# Designing a minibinder for an ACT domain-containing protein

A lone phenylalanine, set in a loop rich in glycine and proline, is the only aromatic residue at this site. The target is an ACT domain-containing protein from Pseudomonadota, and the binder is a helical protein of 89 residues.

Target sequence: MSGETDLRRLLSGMRPELRPGTYVFVLVADGRVPAGLAPVLTFREAEGLTLILTEDEAARAGLPGAFPCRWITLAVHSSLAAVGFLAAVTQRLAEAGIAVNAVSAVHHDHLFVPVARAEEAMRLLRDLAGGTAC

Starting binder: SPEDKEAFQKGYREAYEILKSDDPDAFEKFLKLLKEVKEALKNNPALFRQFFRNVIFYAKMRIEMGLVTPEQEKVRLEIIKELEKELKQ

A model of the two together, with the target as the first chain:
Amino acid sequence: MSGETDLRRLLSGMRPELRPGTYVFVLVADGRVPAGLAPVLTFREAEGLTLILTEDEAARAGLPGAFPCRWITLAVHSSLAAVGFLAAVTQRLAEAGIAVNAVSAVHHDHLFVPVARAEEAMRLLRDLAGGTAC
Amino acid sequence: SPEDKEAFQKGYREAYEILKSDDPDAFEKFLKLLKEVKEALKNNPALFRQFFRNVIFYAKMRIEMGLVTPEQEKVRLEIIKELEKELKQ
Repeated sequence: MSGETDLRRLLSGMRPELRPGTYVFVLVADGRVPAGLAPVLTFREAEGLTLILTEDEAARAGLPGAFPCRWITLAVHSSLAAVGFLAAVTQRLAEAGIAVNAVSAVHHDHLFVPVARAEEAMRLLRDLAGGTAC
Repeated sequence: SPEDKEAFQKGYREAYEILKSDDPDAFEKFLKLLKEVKEALKNNPALFRQFFRNVIFYAKMRIEMGLVTPEQEKVRLEIIKELEKELKQ
């Protein structure tokens, strides 16, 4: 297992990066990625395939997107076995009343937050990291 | 059919742009679009009904998520009411 597991190191070394673009969640009931789309995430559920797409992709494909959001990558290399890191991050956003949808990937945790709250979320995450440094 | 799918996607993209805008003529533009989509999909009532559902979903989502001003909300609610009336007919 690679990546950092120490909670204090993860929090202090966390480097939230606000990625460009607006994203939406889409459900495809037939369980297949429509041709020509490049989803950021696919997740198979009983109801179908959940996709995260750019808002423009979804609109071009005629797919109604939910939860227009911004994508924040936590650039610290976190282990899948880490305990408490994502909990601490999401708890901080919850205290501010910010909805968050989180994805833990092999190298990084990723957050999807409402478009209107993304800059506030970035400030809170930087404060949680213990500094005002970029 | 490929032609129906293209008309659906084009129509939805136009509806999406109207619903995102703060154009004061958004309701009139939407009614004009609705006529065009009805004609383009006249032989595919299932896809035409899906167009309504997708537009209603998106309009409601923007209101629910607080992505509209109070003035924009009024216009979106008018659009939703018109589409729901059409679905009942």

All structures and binding effects described here are predicted by computation, and none has been measured in a laboratory. Each candidate is built from and compared with the baseline, the best design so far. The first baseline is the starting binder, which has no reliable placement on the target.

## 1. Y12F

Problem: What happens when the binder's Tyr12, in helix 1, loses its hydroxyl to become phenylalanine?

Solution: Y12F is predicted to diminish binding and is dropped. Neither version is placed reliably, so no contact explains the loss.

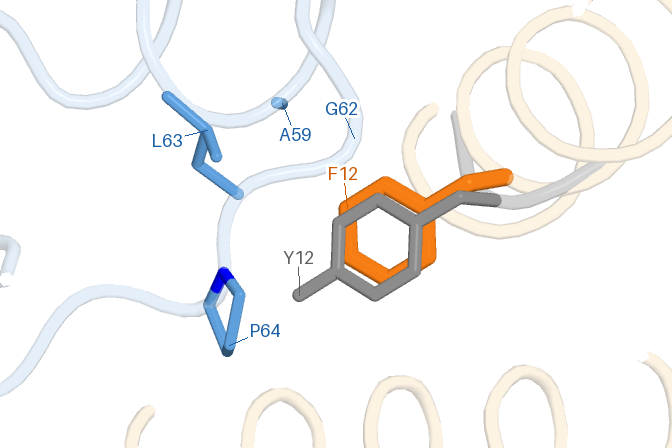
Y12F beside target Ala59, Gly62, Leu63 and Pro64, with the old side chain gray, the new one orange and target residues blue. Each close-up shows one of several predicted models, with close polar atoms joined by dashes; some don't hold up in repeat predictions, and the text doesn't count them.

## 2. F57L

Problem: How does leucine compare with the aromatic Phe57 in the binder's helix 3?

Solution: F57L is predicted to be harmful, so Phe57 stays. The ring's size or shape may matter, but the pose is too uncertain to tell.

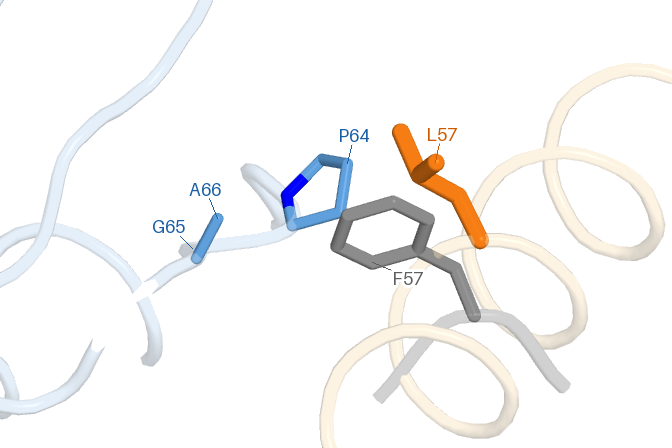
F57L beside target Pro64, Gly65 and Ala66.

## 3. Y58Q

Problem: What if the binder's neighbouring Tyr58 trades its ring for glutamine's flexible amide?

Solution: Binding is predicted to diminish with Y58Q. The candidate has no dependable pose to suggest why, and it is set aside.

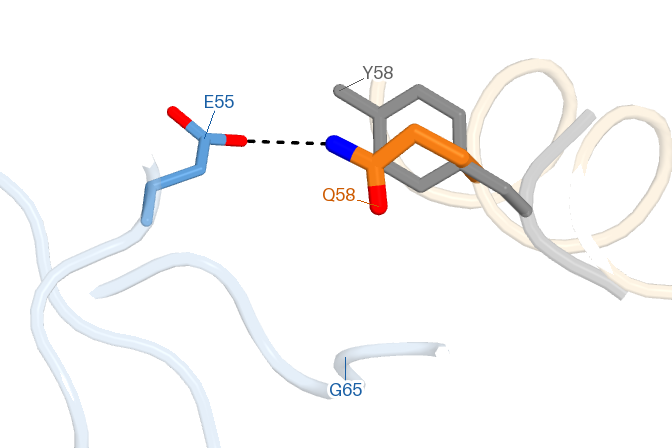
Y58Q with target Glu55 and Gly65.

## 4. Y12I/Y16E

Problem: What comes of replacing two tyrosines in the binder's helix 1 with isoleucine and glutamate?

Solution: Y12I/Y16E is predicted to be harmful and is discarded. The placement remains uncertain, and neither substitution can be blamed individually.

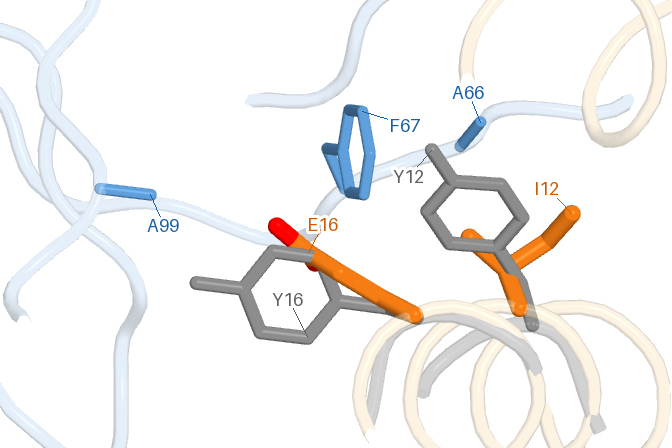
Y12I/Y16E, with the old binder laid onto the new pose, near target Ala66, Phe67 and Ala99.

## 5. Y16R

Problem: How does the binder fare when only Tyr16 changes, this time to positively charged arginine?

Solution: Y16R is predicted to diminish binding, again with no trustworthy contacts to interpret. The starting binder remains the baseline.

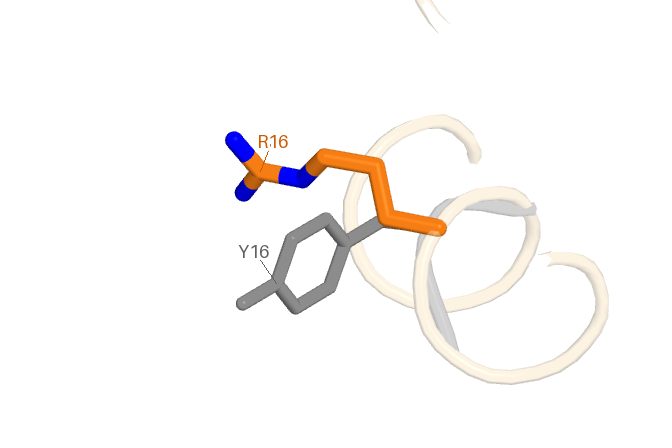
Y16R, with the old binder laid onto the new pose and no target residue close enough to draw.

## 6. M61E

Problem: What happens when the binder's hydrophobic Met61, in helix 3, becomes glutamate?

Solution: M61E is predicted to boost binding and becomes the baseline. The binder now takes a credible pose, with Glu61 resting against target Ala66 and hydrogen bonding to the backbone of target Phe67. Loops often leave backbone NH groups available, and a carboxylate accepts hydrogen bonds far better than methionine does, which may help fix the binder in place.

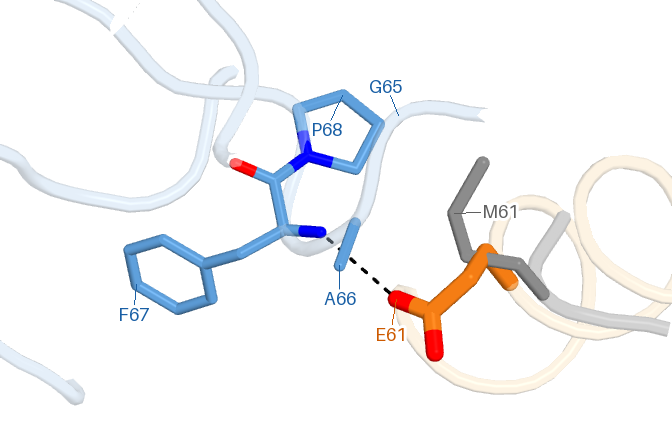
M61E beside target Gly65, Ala66, Phe67 and Pro68.

## 7. R13Y

Problem: What is the effect of tyrosine in place of Arg13 in the binder's helix 1?

Solution: R13Y is predicted to boost binding greatly and is carried forward. Arg13 lies against target Arg60, bringing two positive charges together. Tyr13 instead hydrogen bonds to target Asp56 and Arg60, while packing against both and against Ala59. A neutral ring with a hydroxyl plausibly suits this mixed patch better.

Elsewhere, binder Gln9 gains a hydrogen bond to the backbone of target Ala61, and binder Glu17 no longer sits near the like charge of Asp56. Binder Tyr16 gives up hydrogen bonds to target Glu55 and Asp56.

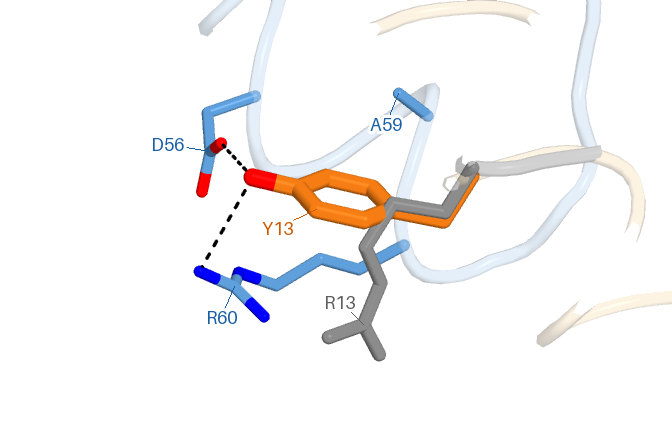
R13Y with target Asp56, Ala59 and Arg60.

## 8. M65Q

Problem: What if Met65, another methionine in the binder's helix 3, becomes polar glutamine?

Solution: M65Q is predicted to be harmful, so methionine stays. Met65 lies against target Phe67 and Pro114, whereas Gln65 contacts Pro68 instead. Those nonpolar rings probably suit a greasy side chain better than an amide, which is costly to remove from water.

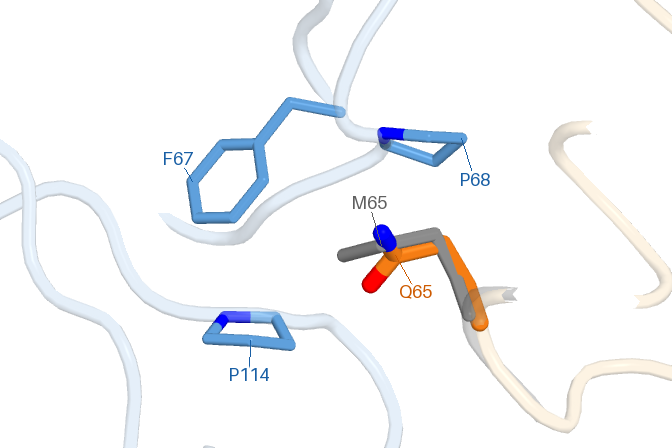
M65Q near target Phe67, Pro68 and Pro114.

## 9. F8A/E17L

Problem: In the binder's helix 1, what follows from shortening Phe8 to alanine while turning Glu17 into leucine?

Solution: Binding is predicted to diminish with F8A/E17L, and the baseline stands. Phe8 covers target Gly62, a contact that Ala8 does not maintain, and binder Tyr12 also loses its packing against target Leu63. Position 17 has no lasting contact in either form. The missing ring is thus the likelier cause, though the substitutions are not tested separately.

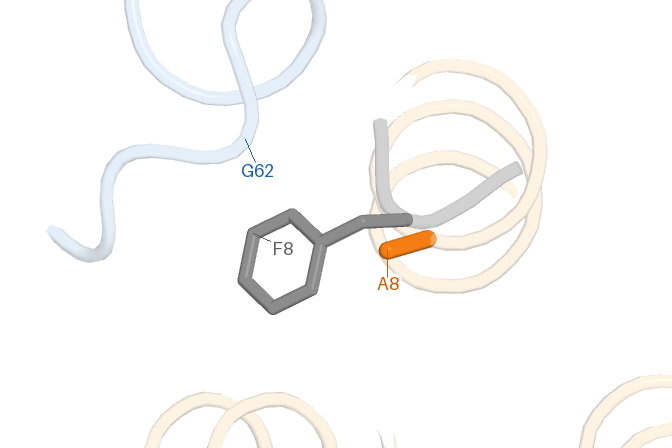
F8A beside target Gly62.

## 10. K32A/R62Y

Problem: How does the binder respond when Lys32 in helix 2 becomes alanine and Arg62 in helix 3 becomes tyrosine?

Solution: K32A/R62Y is predicted to be helpful, and both substitutions join the baseline. Binder Arg62 forms a salt bridge with target Glu55, whereas Tyr62 hydrogen bonds to it and packs against both Glu55 and Pro68. Position 32 makes no persistent contact either way.

There are losses too: binder Lys20's salt bridge to Glu55, binder Gln9's hydrogen bond to target Ala61, and binder Tyr13's packing against target Asp56. The new ring may outweigh them, but neither substitution can take sole credit.

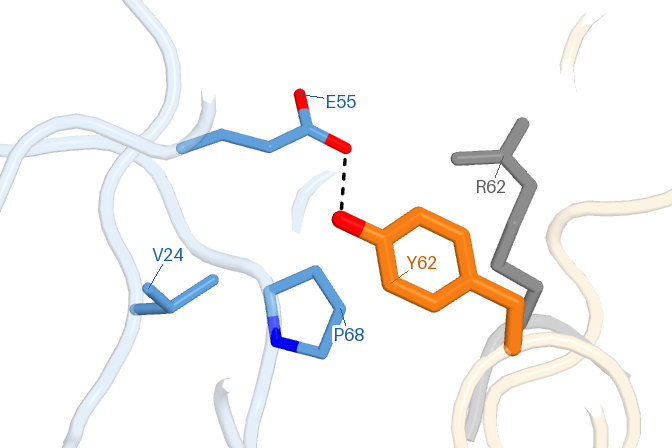
R62Y with target Val24, Glu55 and Pro68.

## 11. E82A

Problem: What does alanine do in place of the negatively charged Glu82 in the binder's helix 4?

Solution: E82A is predicted to be harmless but brings no clear gain, so it is not kept. Neither side chain engages the target consistently.

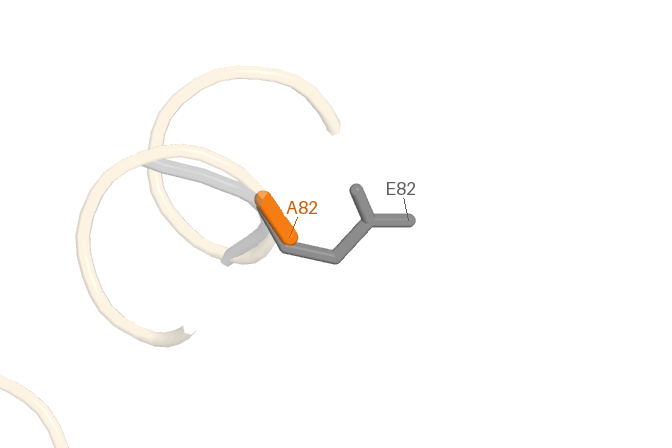
E82A, with no target residue near enough to show.

## 12. E61N

Problem: How does the shorter, neutral asparagine compare with Glu61 in the binder's helix 3?

Solution: E61N is predicted to diminish binding, and Glu61 stays. Glutamate packs against target Ala66 and Pro68 and bonds to the Phe67 backbone, while asparagine only grazes that loop. Binder Tyr12 and Leu67 also lose contact with target Pro64 and Val115, respectively. Since methionine fares worse here too, the position seems to need both reach and a strong hydrogen bond acceptor.

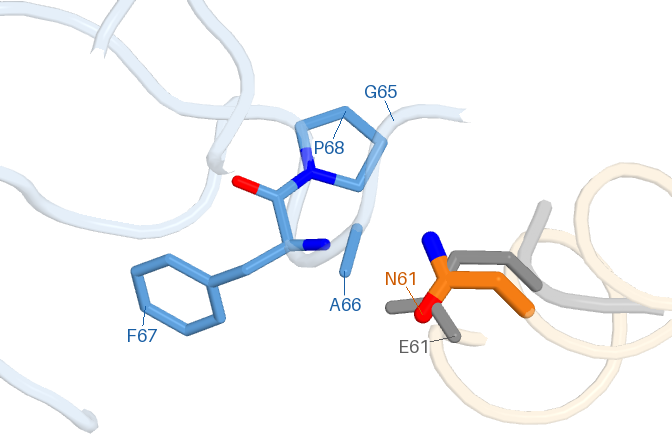
E61N beside target Gly65, Ala66, Phe67 and Pro68.

## 13. Y13R

Problem: With K32A/R62Y in place, what happens if the binder's Tyr13 returns to arginine?

Solution: Y13R is predicted to be harmful and is rejected. Arg13 still touches target Arg60, but lacks tyrosine's hydrogen bonds to Asp56 and Arg60 and its contact with Ala59. Packing is also lost between binder Tyr12 and target Pro64, and between binder Tyr62 and target Glu55, suggesting that Tyr13 helps seat other interface residues.

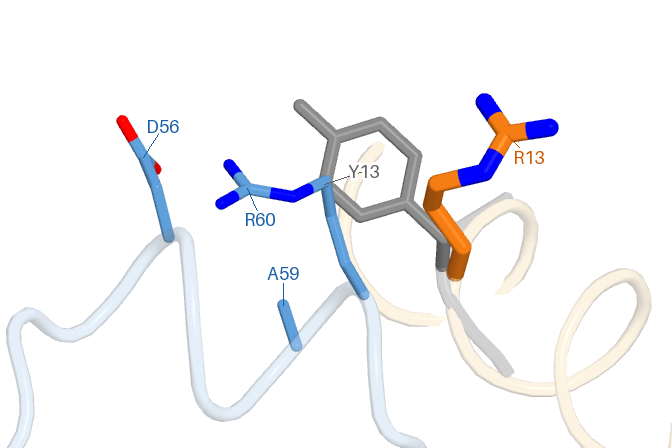
Y13R with target Asp56, Ala59 and Arg60.

## 14. E36K

Problem: What if lysine reverses the charge of Glu36 in the binder's helix 2?

Solution: Predicted binding is about the same with E36K, so the baseline holds. Neither residue keeps contact with the target, which probably explains the indifference to charge.

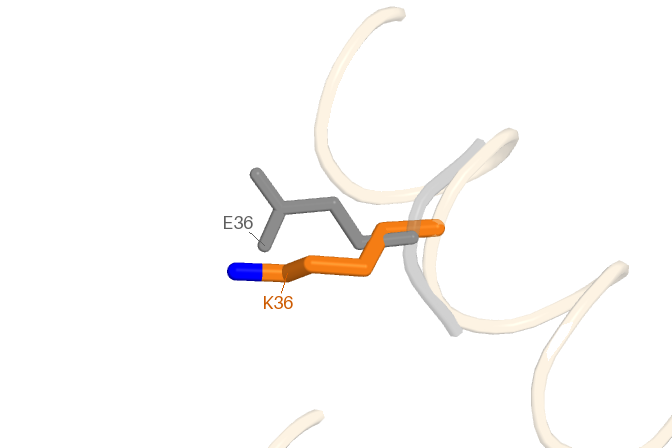
E36K, with no target residue within drawing range.

## 15. A40Q

Problem: Further along the binder's helix 2, what comes of enlarging Ala40 to glutamine?

Solution: A40Q is predicted to be neutral and is not adopted. Like alanine, the longer side chain finds no stable partner on the target.

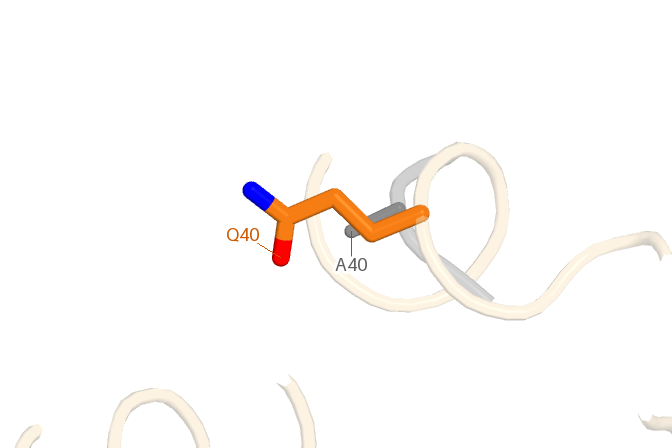
A40Q, with no target residue close enough to appear.

## 16. K88A

Problem: How does alanine fare in place of Lys88, in the loop at the binder's C-terminal end?

Solution: K88A is predicted to leave binding essentially unchanged, and lysine stays. This position has no sustained target contact before or after.

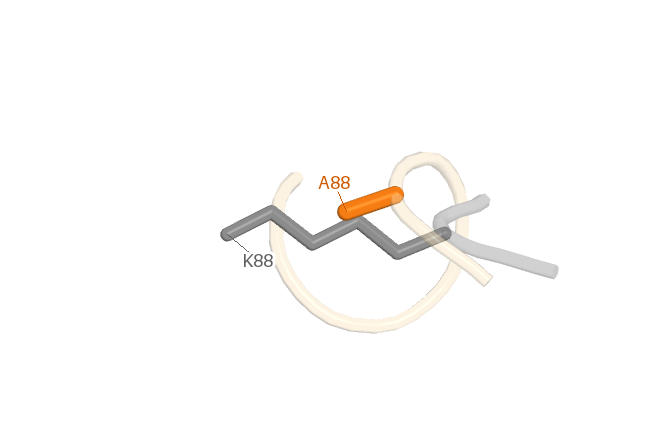
K88A, with no target residue near enough to draw.

## What the target wants from a binder

The best design carries R13Y/K32A/M61E/R62Y. It is predicted to bind far better than the start, with a confidently modelled interface.

Final binder: SPEDKEAFQKGYYEAYEILKSDDPDAFEKFLALLKEVKEALKNNPALFRQFFRNVIFYAKEYIEMGLVTPEQEKVRLEIIKELEKELKQ

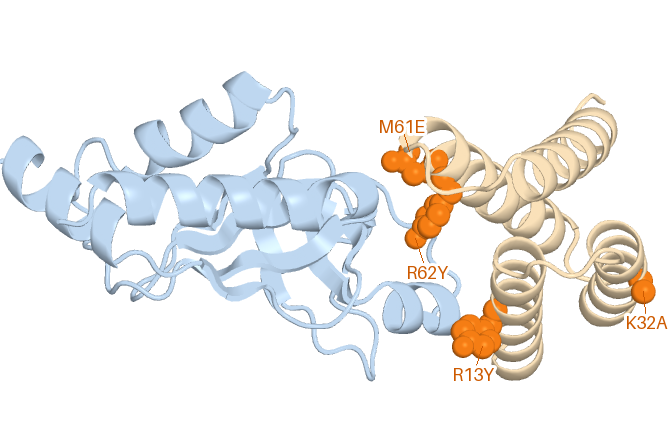
The final complex, with the target pale blue, the binder pale orange and side chains that differ from the start as orange spheres.

In binder helix 1, the predictions favor an aromatic face. Phe8 covers target Gly62, Tyr12 spreads over target Ala59, Gly62, Leu63 and Pro64, and Tyr16 meets target Glu55 and Ala59. Position 13 is best served by tyrosine, which hydrogen bonds to target Asp56 and Arg60. Nearby, binder Gln9 touches target Ala61.

In binder helix 3, they favor a long hydrogen bond acceptor, Glu61, for the backbone of target Phe67, and a hydrophobic Met65 against target Phe67, Pro68 and Pro114. Binder Phe57 lays its ring on target Pro64 and Ala66, while binder Asn54 bonds to the backbone of target Gly62. Binder Tyr62 appears to suit target Glu55 and Pro68, though it is tested only alongside K32A. Just past the helix, binder Leu67 adds nonpolar contact with target Pro68 and Val115.

The predictions argue against stripping rings from this interface, removing the hydroxyl of binder Tyr12, placing arginine against target Arg60, or swapping binder Glu61 for asparagine or Met65 for glutamine. The substitutions tried at binder positions 36, 40, 82 and 88, outside the interface, make little predicted difference.